# Side-chain changes in a minibinder against a Burkholderiales GAF domain protein

A surface that mixes oily side chains with charged and polar groups poses a chemical problem: a binder must cover the former without leaving the latter stripped of water and unpaired. The target here, a GAF domain-containing protein from Burkholderiales (possibly one domain of it), presented such a site across a helix and neighboring strands and loops. The structures and binding effects described below are plausible, but all were computed and none was measured.

Target sequence: MFGQRLFTVLAYDATSSRLGRLHSNRPDINPVGGMKRVTQSRWAEQVLHRGEIFRGSTRDDLQAVFSEYEVLWSIGCESVLNIPVRNAGITLGTLNLLDEAGRYDRADLDLAFVFAQLTVSTMEVQARQMRARDEPGRLEQV

Starting 64-residue minibinder: MSREEILEQALSQNDIYKIIEFLFSKGYSKKEARKIFKEFYEEAKELGFFLSSEQIEEALEYLK

Here is the predicted structure of the unmutated complex.
């Protein structure tokens, strides 16, 4: 449907302002783990707080947003779609698709939101399990 | 009701029938909407994470 080289799922706990990676198809470069504090950023405001999709089209767009951009570039990731998963106006996490430059330029964002909505139940269960674990550090949002 | 309002309700209520209504408002036929849910289910399996199989089954039955 959308295509990707890298797919990750993040859980977000709005009360404590923490993110945790629930899933990655490349756990060798994106380790799965418990929740870590979210730093304030334009990305966090857009995706986590306002519940808006972020779409980056180029290597430079990734560099501007993600601290581990060099790792992403090393596996051919040069574009991104960060899709917030929300229920009752609260962000529960994100689905994150990364691929070659321009991959998501014409993606149907309404269908992306529909897809994310179908993950709400799974997100709630897995996020509850992860909230019991609190780790020092910051998660790279991907 | 606008497309954006219908989607916002689906997101606020986690209601599969509001999601279906949104797809119709976007111009999808019943057959096309059914195909979209089937594609989402297969996509989730390939990605290695789970959609709500209960919601998808409910949608597919309604769209029969």
């Amino acid at each position: 449907m959308f295509g990707q080289r890298l797919f990750t799922v993040l859980a977000y706990d709005a009360t404590s302002s923490r993110l945790g990676r629930l899933h990655s198809n490349r756990p060798d470069i994106n380790p799965v783990g418990g929740m870590k504090r979210v730093t304030q950023s334009r990305w966090a405001e857009q995706v986590l707080h306002r519940g808006e999709i972020f779409r980056g089209s180029t290597r430079d767009d990734l560099q501007a947003v993600f601290s581990e951009y060099e790792v992403l570039w090393s596996i051919g990731c040069e574009s991104v779609l960060n899709i917030p998963v929300r229920n009752a106006g609260i962000t529960l996490g994100t689905l994150n698709l990364l691929d070659e430059a321009g991959r998501y330029d014409r993606a149907d964002l309404d269908l992306a939101f529909v897809f994310a909505q179908l993950t709400v139940s799974t997100m709630e269960v897995q996020a509850r399990q992860m909230r019991a674990r609190d780790e020092p550090g910051r998660l790279e949002q991907v | 009701m606008s497309r954006e309002e219908i989607l916002e309700q689906a997101l606020s209520q986690n209601d599969i029938y509001k999601i279906i209504e949104f797809l119709f408002s976007k111009g999808y036929s019943k057959k096309e909407a059914r195909k979209i849910f089937k594609e989402f289910y297969e996509e989730a399996k390939e990605l290695g994470f789970f959609l709500s199989s209960e919601q998808i089954e409910e949608a597919l039955e309604y769209l029969k």

Each variant was made from the baseline, the best design up to that point, and compared with it. All changes were in the binder.

## The end of helix 3 and the following loop

Changing alanine 44 to isoleucine, in binder helix 3, was predicted to be harmful. Alanine had grazed target Phe115, whereas isoleucine grazed target Phe7, and binder Leu47 lost its packing on Phe115. The branched side chain may have been too bulky for the space.

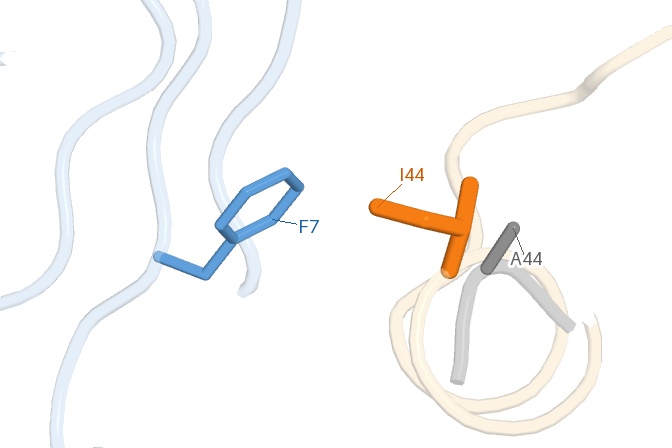
Alanine 44 to isoleucine beside target Phe7, with the old side chain in gray, the new one in orange and target residues in blue. Here and below, any dashes link polar atoms that lie close in one sampled model; only those that persist from model to model count as bonds in the text.

The change of leucine 47 to glutamine, a turn further along, ranked higher and entered the baseline. Leucine had packed against target Gln4, Phe7 and Phe115. Glutamine kept the Phe7 contact and a backbone hydrogen bond to target His23, and added a hydrogen bond to target Asn25. An amide probably suited this partly polar edge.

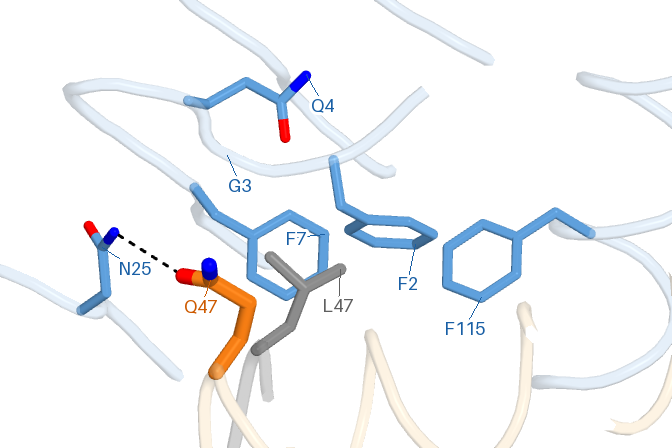
Leucine 47 to glutamine, with target Phe2, Gly3, Gln4, Phe7, Asn25 and Phe115.

A variant changing phenylalanine 49 to asparagine, in the following loop, scored below the baseline. The ring had rested against target Phe7, Val9, His23, Thr119 and Thr122, while asparagine only brushed Thr122. A small polar group apparently could not replace that broad nonpolar cover.

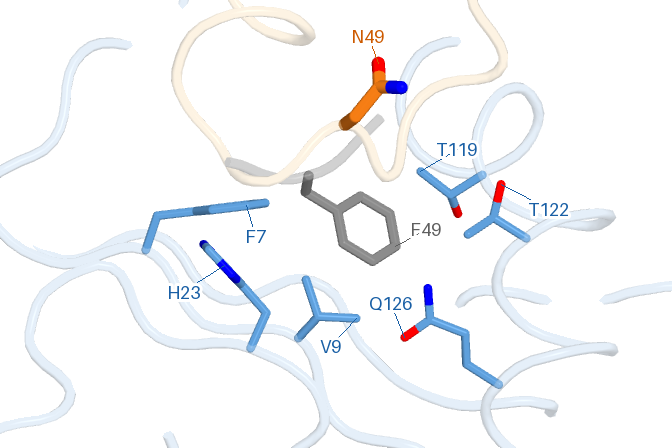
Phenylalanine 49 to asparagine, with target Phe7, Val9, His23, Thr119, Thr122 and Gln126.

## Along the target helix

Shortening leucine 7 to valine in helix 1 was expected to reduce affinity sharply. Leucine had packed on target Phe113, which valine scarcely reached. The binder shifted, and the backbone hydrogen bond between its Ser12 and target Ala88 disappeared, suggesting that leucine's length helped position this end.

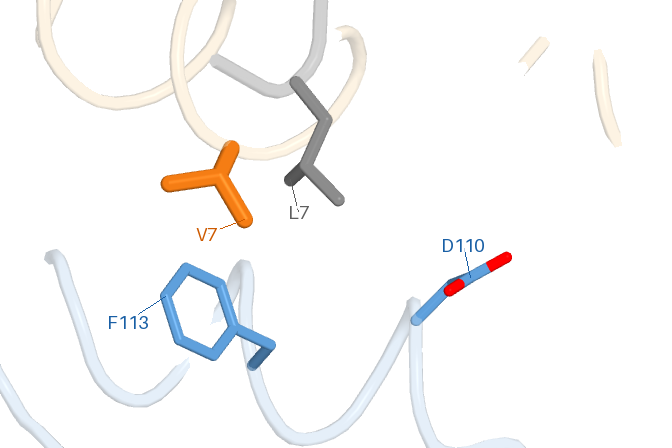
Leucine 7 to valine, with target Asp110 and Phe113.

Changing glutamate 43 to isoleucine in helix 3 was computed to be favorable, and this variant became the baseline. Glutamate had lain against target Phe2, whereas isoleucine packed on target Phe115. A hydrocarbon likely suited these aromatic surroundings better than a carboxylate, which is costly to remove from water. Binder Gln13 and Asn14 also gained backbone hydrogen bonds to target Gln117 and Asn87, respectively.

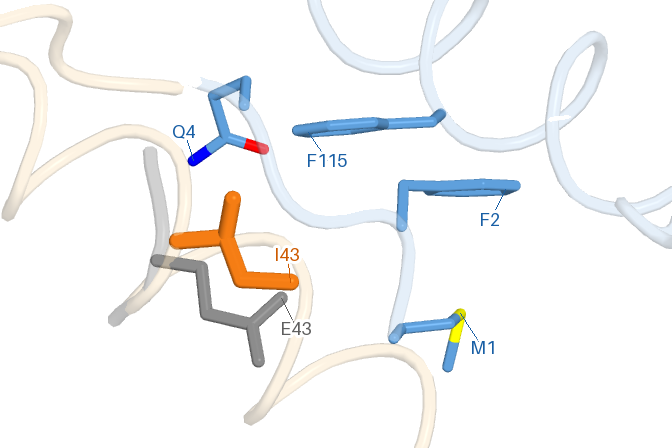
Glutamate 43 to isoleucine, with target Met1, Phe2, Gln4 and Phe115.

With isoleucine 56 changed to valine in helix 4, the design ranked far lower. Isoleucine had packed against target Leu118, but valine, one carbon smaller, made no lasting contact. The recently gained backbone bonds of binder Gln13 and Asn14 also vanished, so the shorter side chain may have altered how the binder sat.

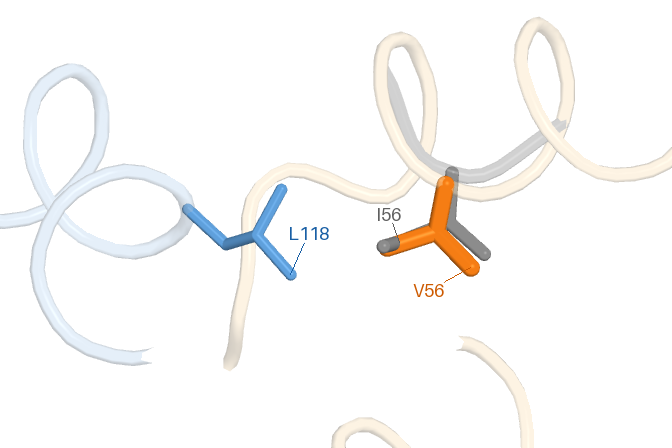
Isoleucine 56 to valine, beside target Leu118.

The paired changes of lysine 26 to arginine (helix 2) and alanine 44 to leucine scored far below the baseline. Lysine had formed salt bridges with target Asp108 and Asp110, and arginine kept only the first. Leucine gave up alanine's packing on target Phe115 for glancing contact with Phe7 and Thr119. Crowding at position 44 would fit the earlier isoleucine result, although these two changes were not separated.

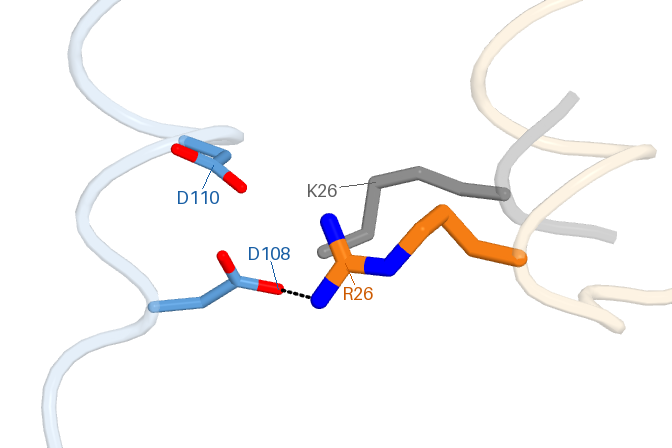
Lysine 26 to arginine, with target Asp108 and Asp110.

## The end of helix 1 and its loop

Together, leucine 11 to arginine (helix 1) and glutamate 39 to serine (helix 3) were expected to enhance affinity, and both were carried forward. Arginine preserved leucine's packing on target Phe113 and added a hydrogen bond to the backbone of target Gly51, despite lying near the like-charged target Arg86. Its long stem and polar tip may have suited this mixed surface. Serine gave up glutamate's packing and hydrogen bond with target Met1, retaining only slight contact. Neither change could be credited alone.

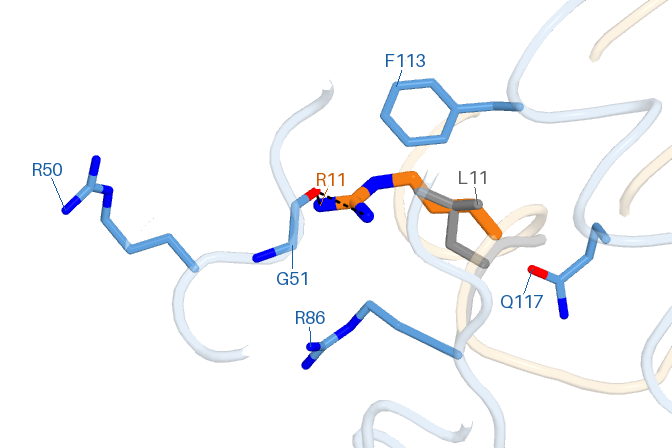
Leucine 11 to arginine, with target Arg50, Gly51, Arg86, Phe113 and Gln117.

Changing glutamine 13 to methionine and asparagine 14 to tyrosine, in the loop after helix 1, was computed to be unfavorable. Methionine lost glutamine's backbone hydrogen bond to target Gln117. Tyrosine packed on target Asn87 and Val120, but lacked asparagine's hydrogen bonds to Asn87 and Ser121. Nonpolar contact seemingly did not make up for the lost polar pairing.

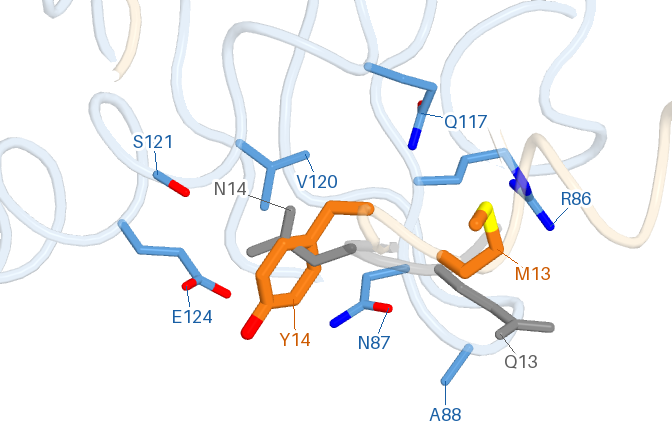
Asparagine 14 to tyrosine and glutamine 13 to methionine, with target Arg86, Asn87, Ala88, Gln117, Val120, Ser121 and Glu124.

The variant combining arginine 11 to tyrosine with serine 12 to glutamine ranked lower. Tyrosine left arginine's partners, target Gly51 and Phe113, to pack on Asn87, Val120 and Ser121 and hydrogen-bond to Glu124. Glutamine lost serine's backbone bond to target Ala88, and the backbone bonds of binder Gln13 and Asn14 went too. Disruption of this loop may have outweighed the new contacts.

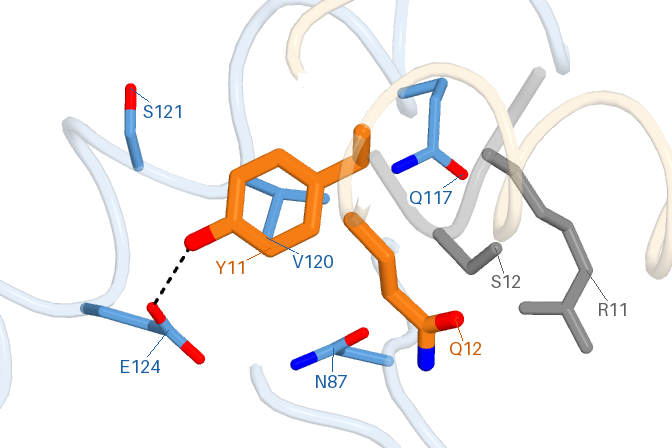
Arginine 11 to tyrosine and serine 12 to glutamine, with the old binder laid onto the new pose beside target Asn87, Gln117, Val120, Ser121 and Glu124.

## The central face and its margins

Changing serine 39 to tyrosine and leucine 51 to aspartate was predicted to be very harmful. Tyrosine reached further than serine, packing on target Met1 and hydrogen-bonding to the backbone of Met1 and Phe2. Aspartate, in the loop before helix 4, lost leucine's packing on target Leu118 and Thr119. A charge facing this largely nonpolar patch was a likely cause, though it was not tested alone.

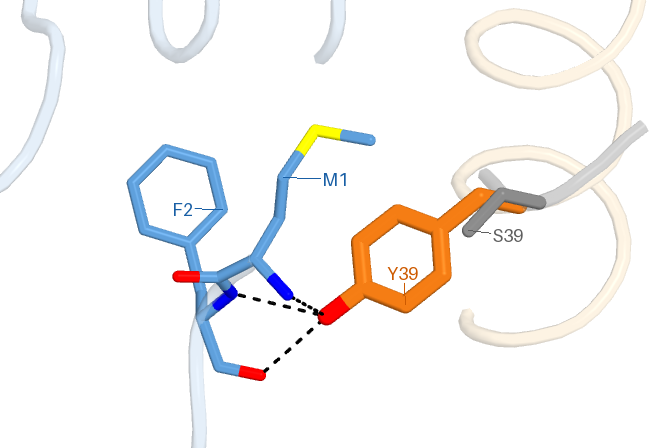
Serine 39 to tyrosine, with target Met1 and Phe2.

Changing lysine 26 to leucine was predicted to be harmless but no improvement, so the baseline kept lysine. Leucine still packed against target Asp110 but could not form the salt bridges to Asp108 and Asp110. Those ion pairs may have added little, as is common where water competes, or new packing by binder Arg11 and Leu23 may have offset their loss.

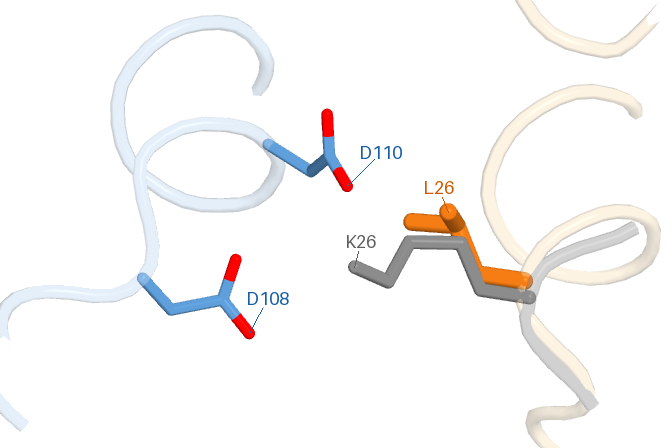
Lysine 26 to leucine, with target Asp108 and Asp110.

Trimming isoleucine 16 to alanine in helix 2 produced a variant that scored far below the baseline. Isoleucine had only grazed target Leu118, and alanine made no steady contact. Binder Gln13 also lost its bond to target Gln117, but these small differences did not explain so large an effect. Isoleucine may have supported the binder's own fold.

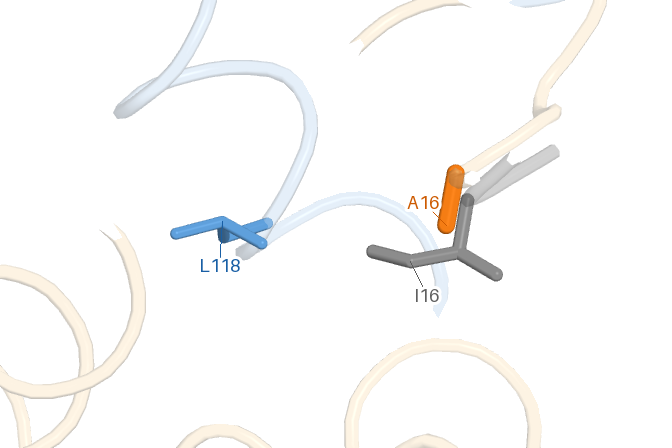
Isoleucine 16 to alanine, beside target Leu118.

Changing phenylalanine 40 to alanine (helix 3) and glycine 48 to aspartate (the following loop) was computed to be strongly unfavorable. The ring had spanned target Met1, Phe2, Leu111, Val114, Phe115 and Leu118, whereas alanine retained only Phe115, and the binder shifted. Position 48 brushed target His23 before and after. Loss of the central ring was the likelier cause, although replacing glycine could also have strained the loop.

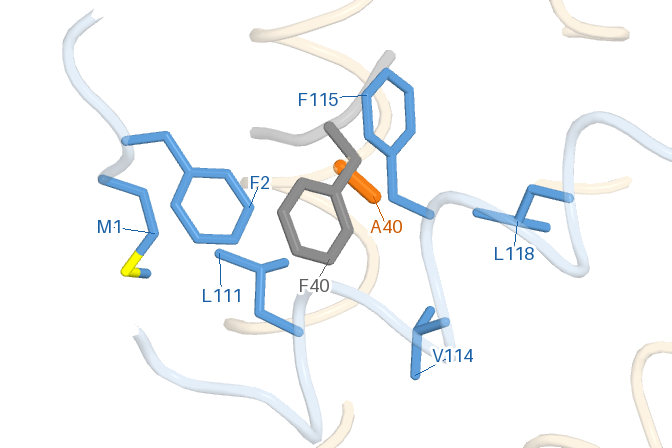
Phenylalanine 40 to alanine, with target Met1, Phe2, Leu111, Val114, Phe115 and Leu118.

Shrinking both leucine 51 to valine and isoleucine 56 to alanine was expected to reduce affinity greatly. Leucine's packing on target Leu118 and Thr119 dwindled to light contact, and position 56 no longer reached Leu118. As with valine at 56, shorter side chains apparently left this patch poorly covered, but the share due to position 51 remained unknown.

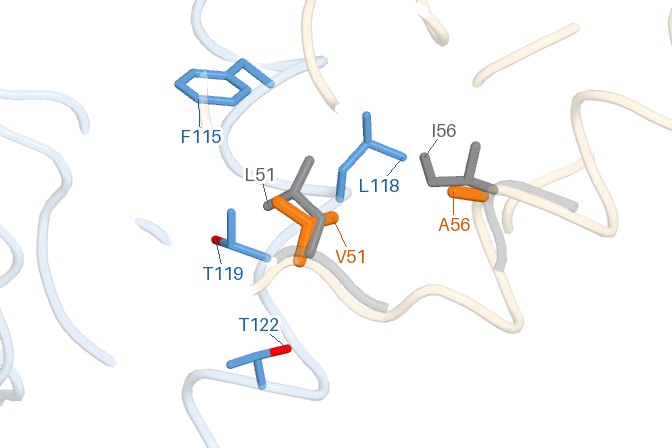
Leucine 51 to valine and isoleucine 56 to alanine, with target Phe115, Leu118, Thr119 and Thr122.

A variant changing asparagine 14 to glycine and glutamine 47 to lysine ranked far lower. Glycine lost asparagine's contacts with target Asn87, Val120 and Ser121, and the backbone bonds of binder Ser12 and Gln13 disappeared, perhaps because the loop became more flexible. Lysine kept the contacts with target Phe7 and His23 but hydrogen-bonded to Gln4 instead of Asn25. Either change could have contributed.

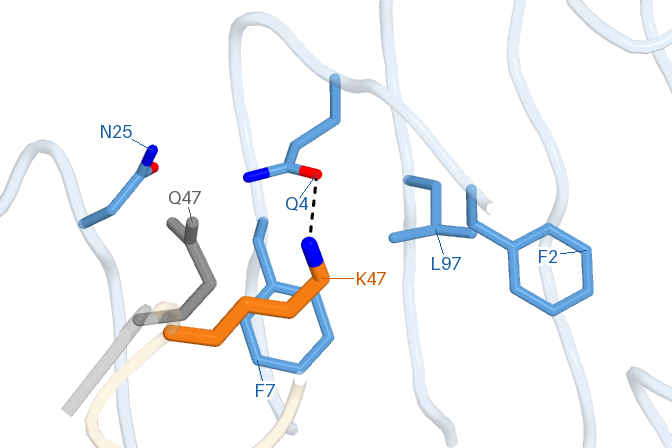
Glutamine 47 to lysine, with target Phe2, Gln4, Phe7, Asn25 and Leu97.

## What the target wants from a binder

The best design carried leucine 11 to arginine, glutamate 39 to serine, glutamate 43 to isoleucine and leucine 47 to glutamine. It ranked far higher than the starting design, and its interface was predicted with confidence.

Final sequence: MSREEILEQARSQNDIYKIIEFLFSKGYSKKEARKIFKSFYEIAKEQGFFLSSEQIEEALEYLK

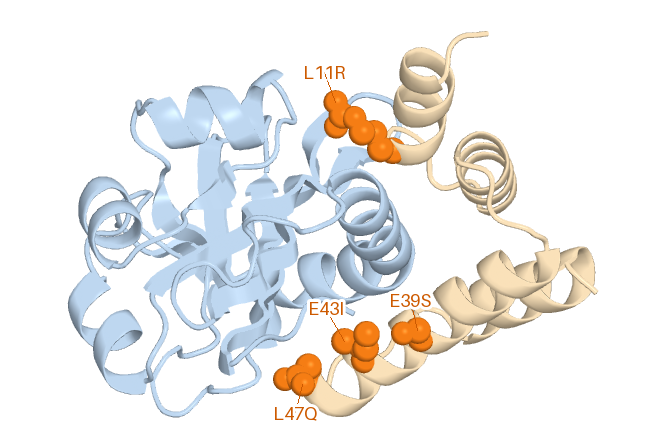
The final complex, with the target in pale blue, the binder in pale orange and the side chains that differ from the start as orange spheres.

The predictions favored nonpolar side chains long enough to cover the target helix: binder Leu7 on target Phe113, Ile43 on Phe115 and Ile56 on Leu118, with the ring of binder Phe49 reaching the adjoining strands. Binder Phe40 and Leu51 appeared to belong to this core too, although they were changed only in pairs. Binder Ile16 was favored over alanine despite its slight contact, and position 44 did best as a small alanine.

At the edges, the predictions favored hydrogen bonding: binder Gln47 to target Asn25, and the binder's Ser12–Asn14 loop to target Ala88, Gln117, Asn87 and Ser121. Binder Arg11 and Ser39 were supported only as a pair, and the charge at position 26 appeared dispensable. The predictions argued against shortening the core side chains, adding bulk at position 44, facing the nonpolar patch with carboxylates, or disturbing the loop's hydrogen bonds.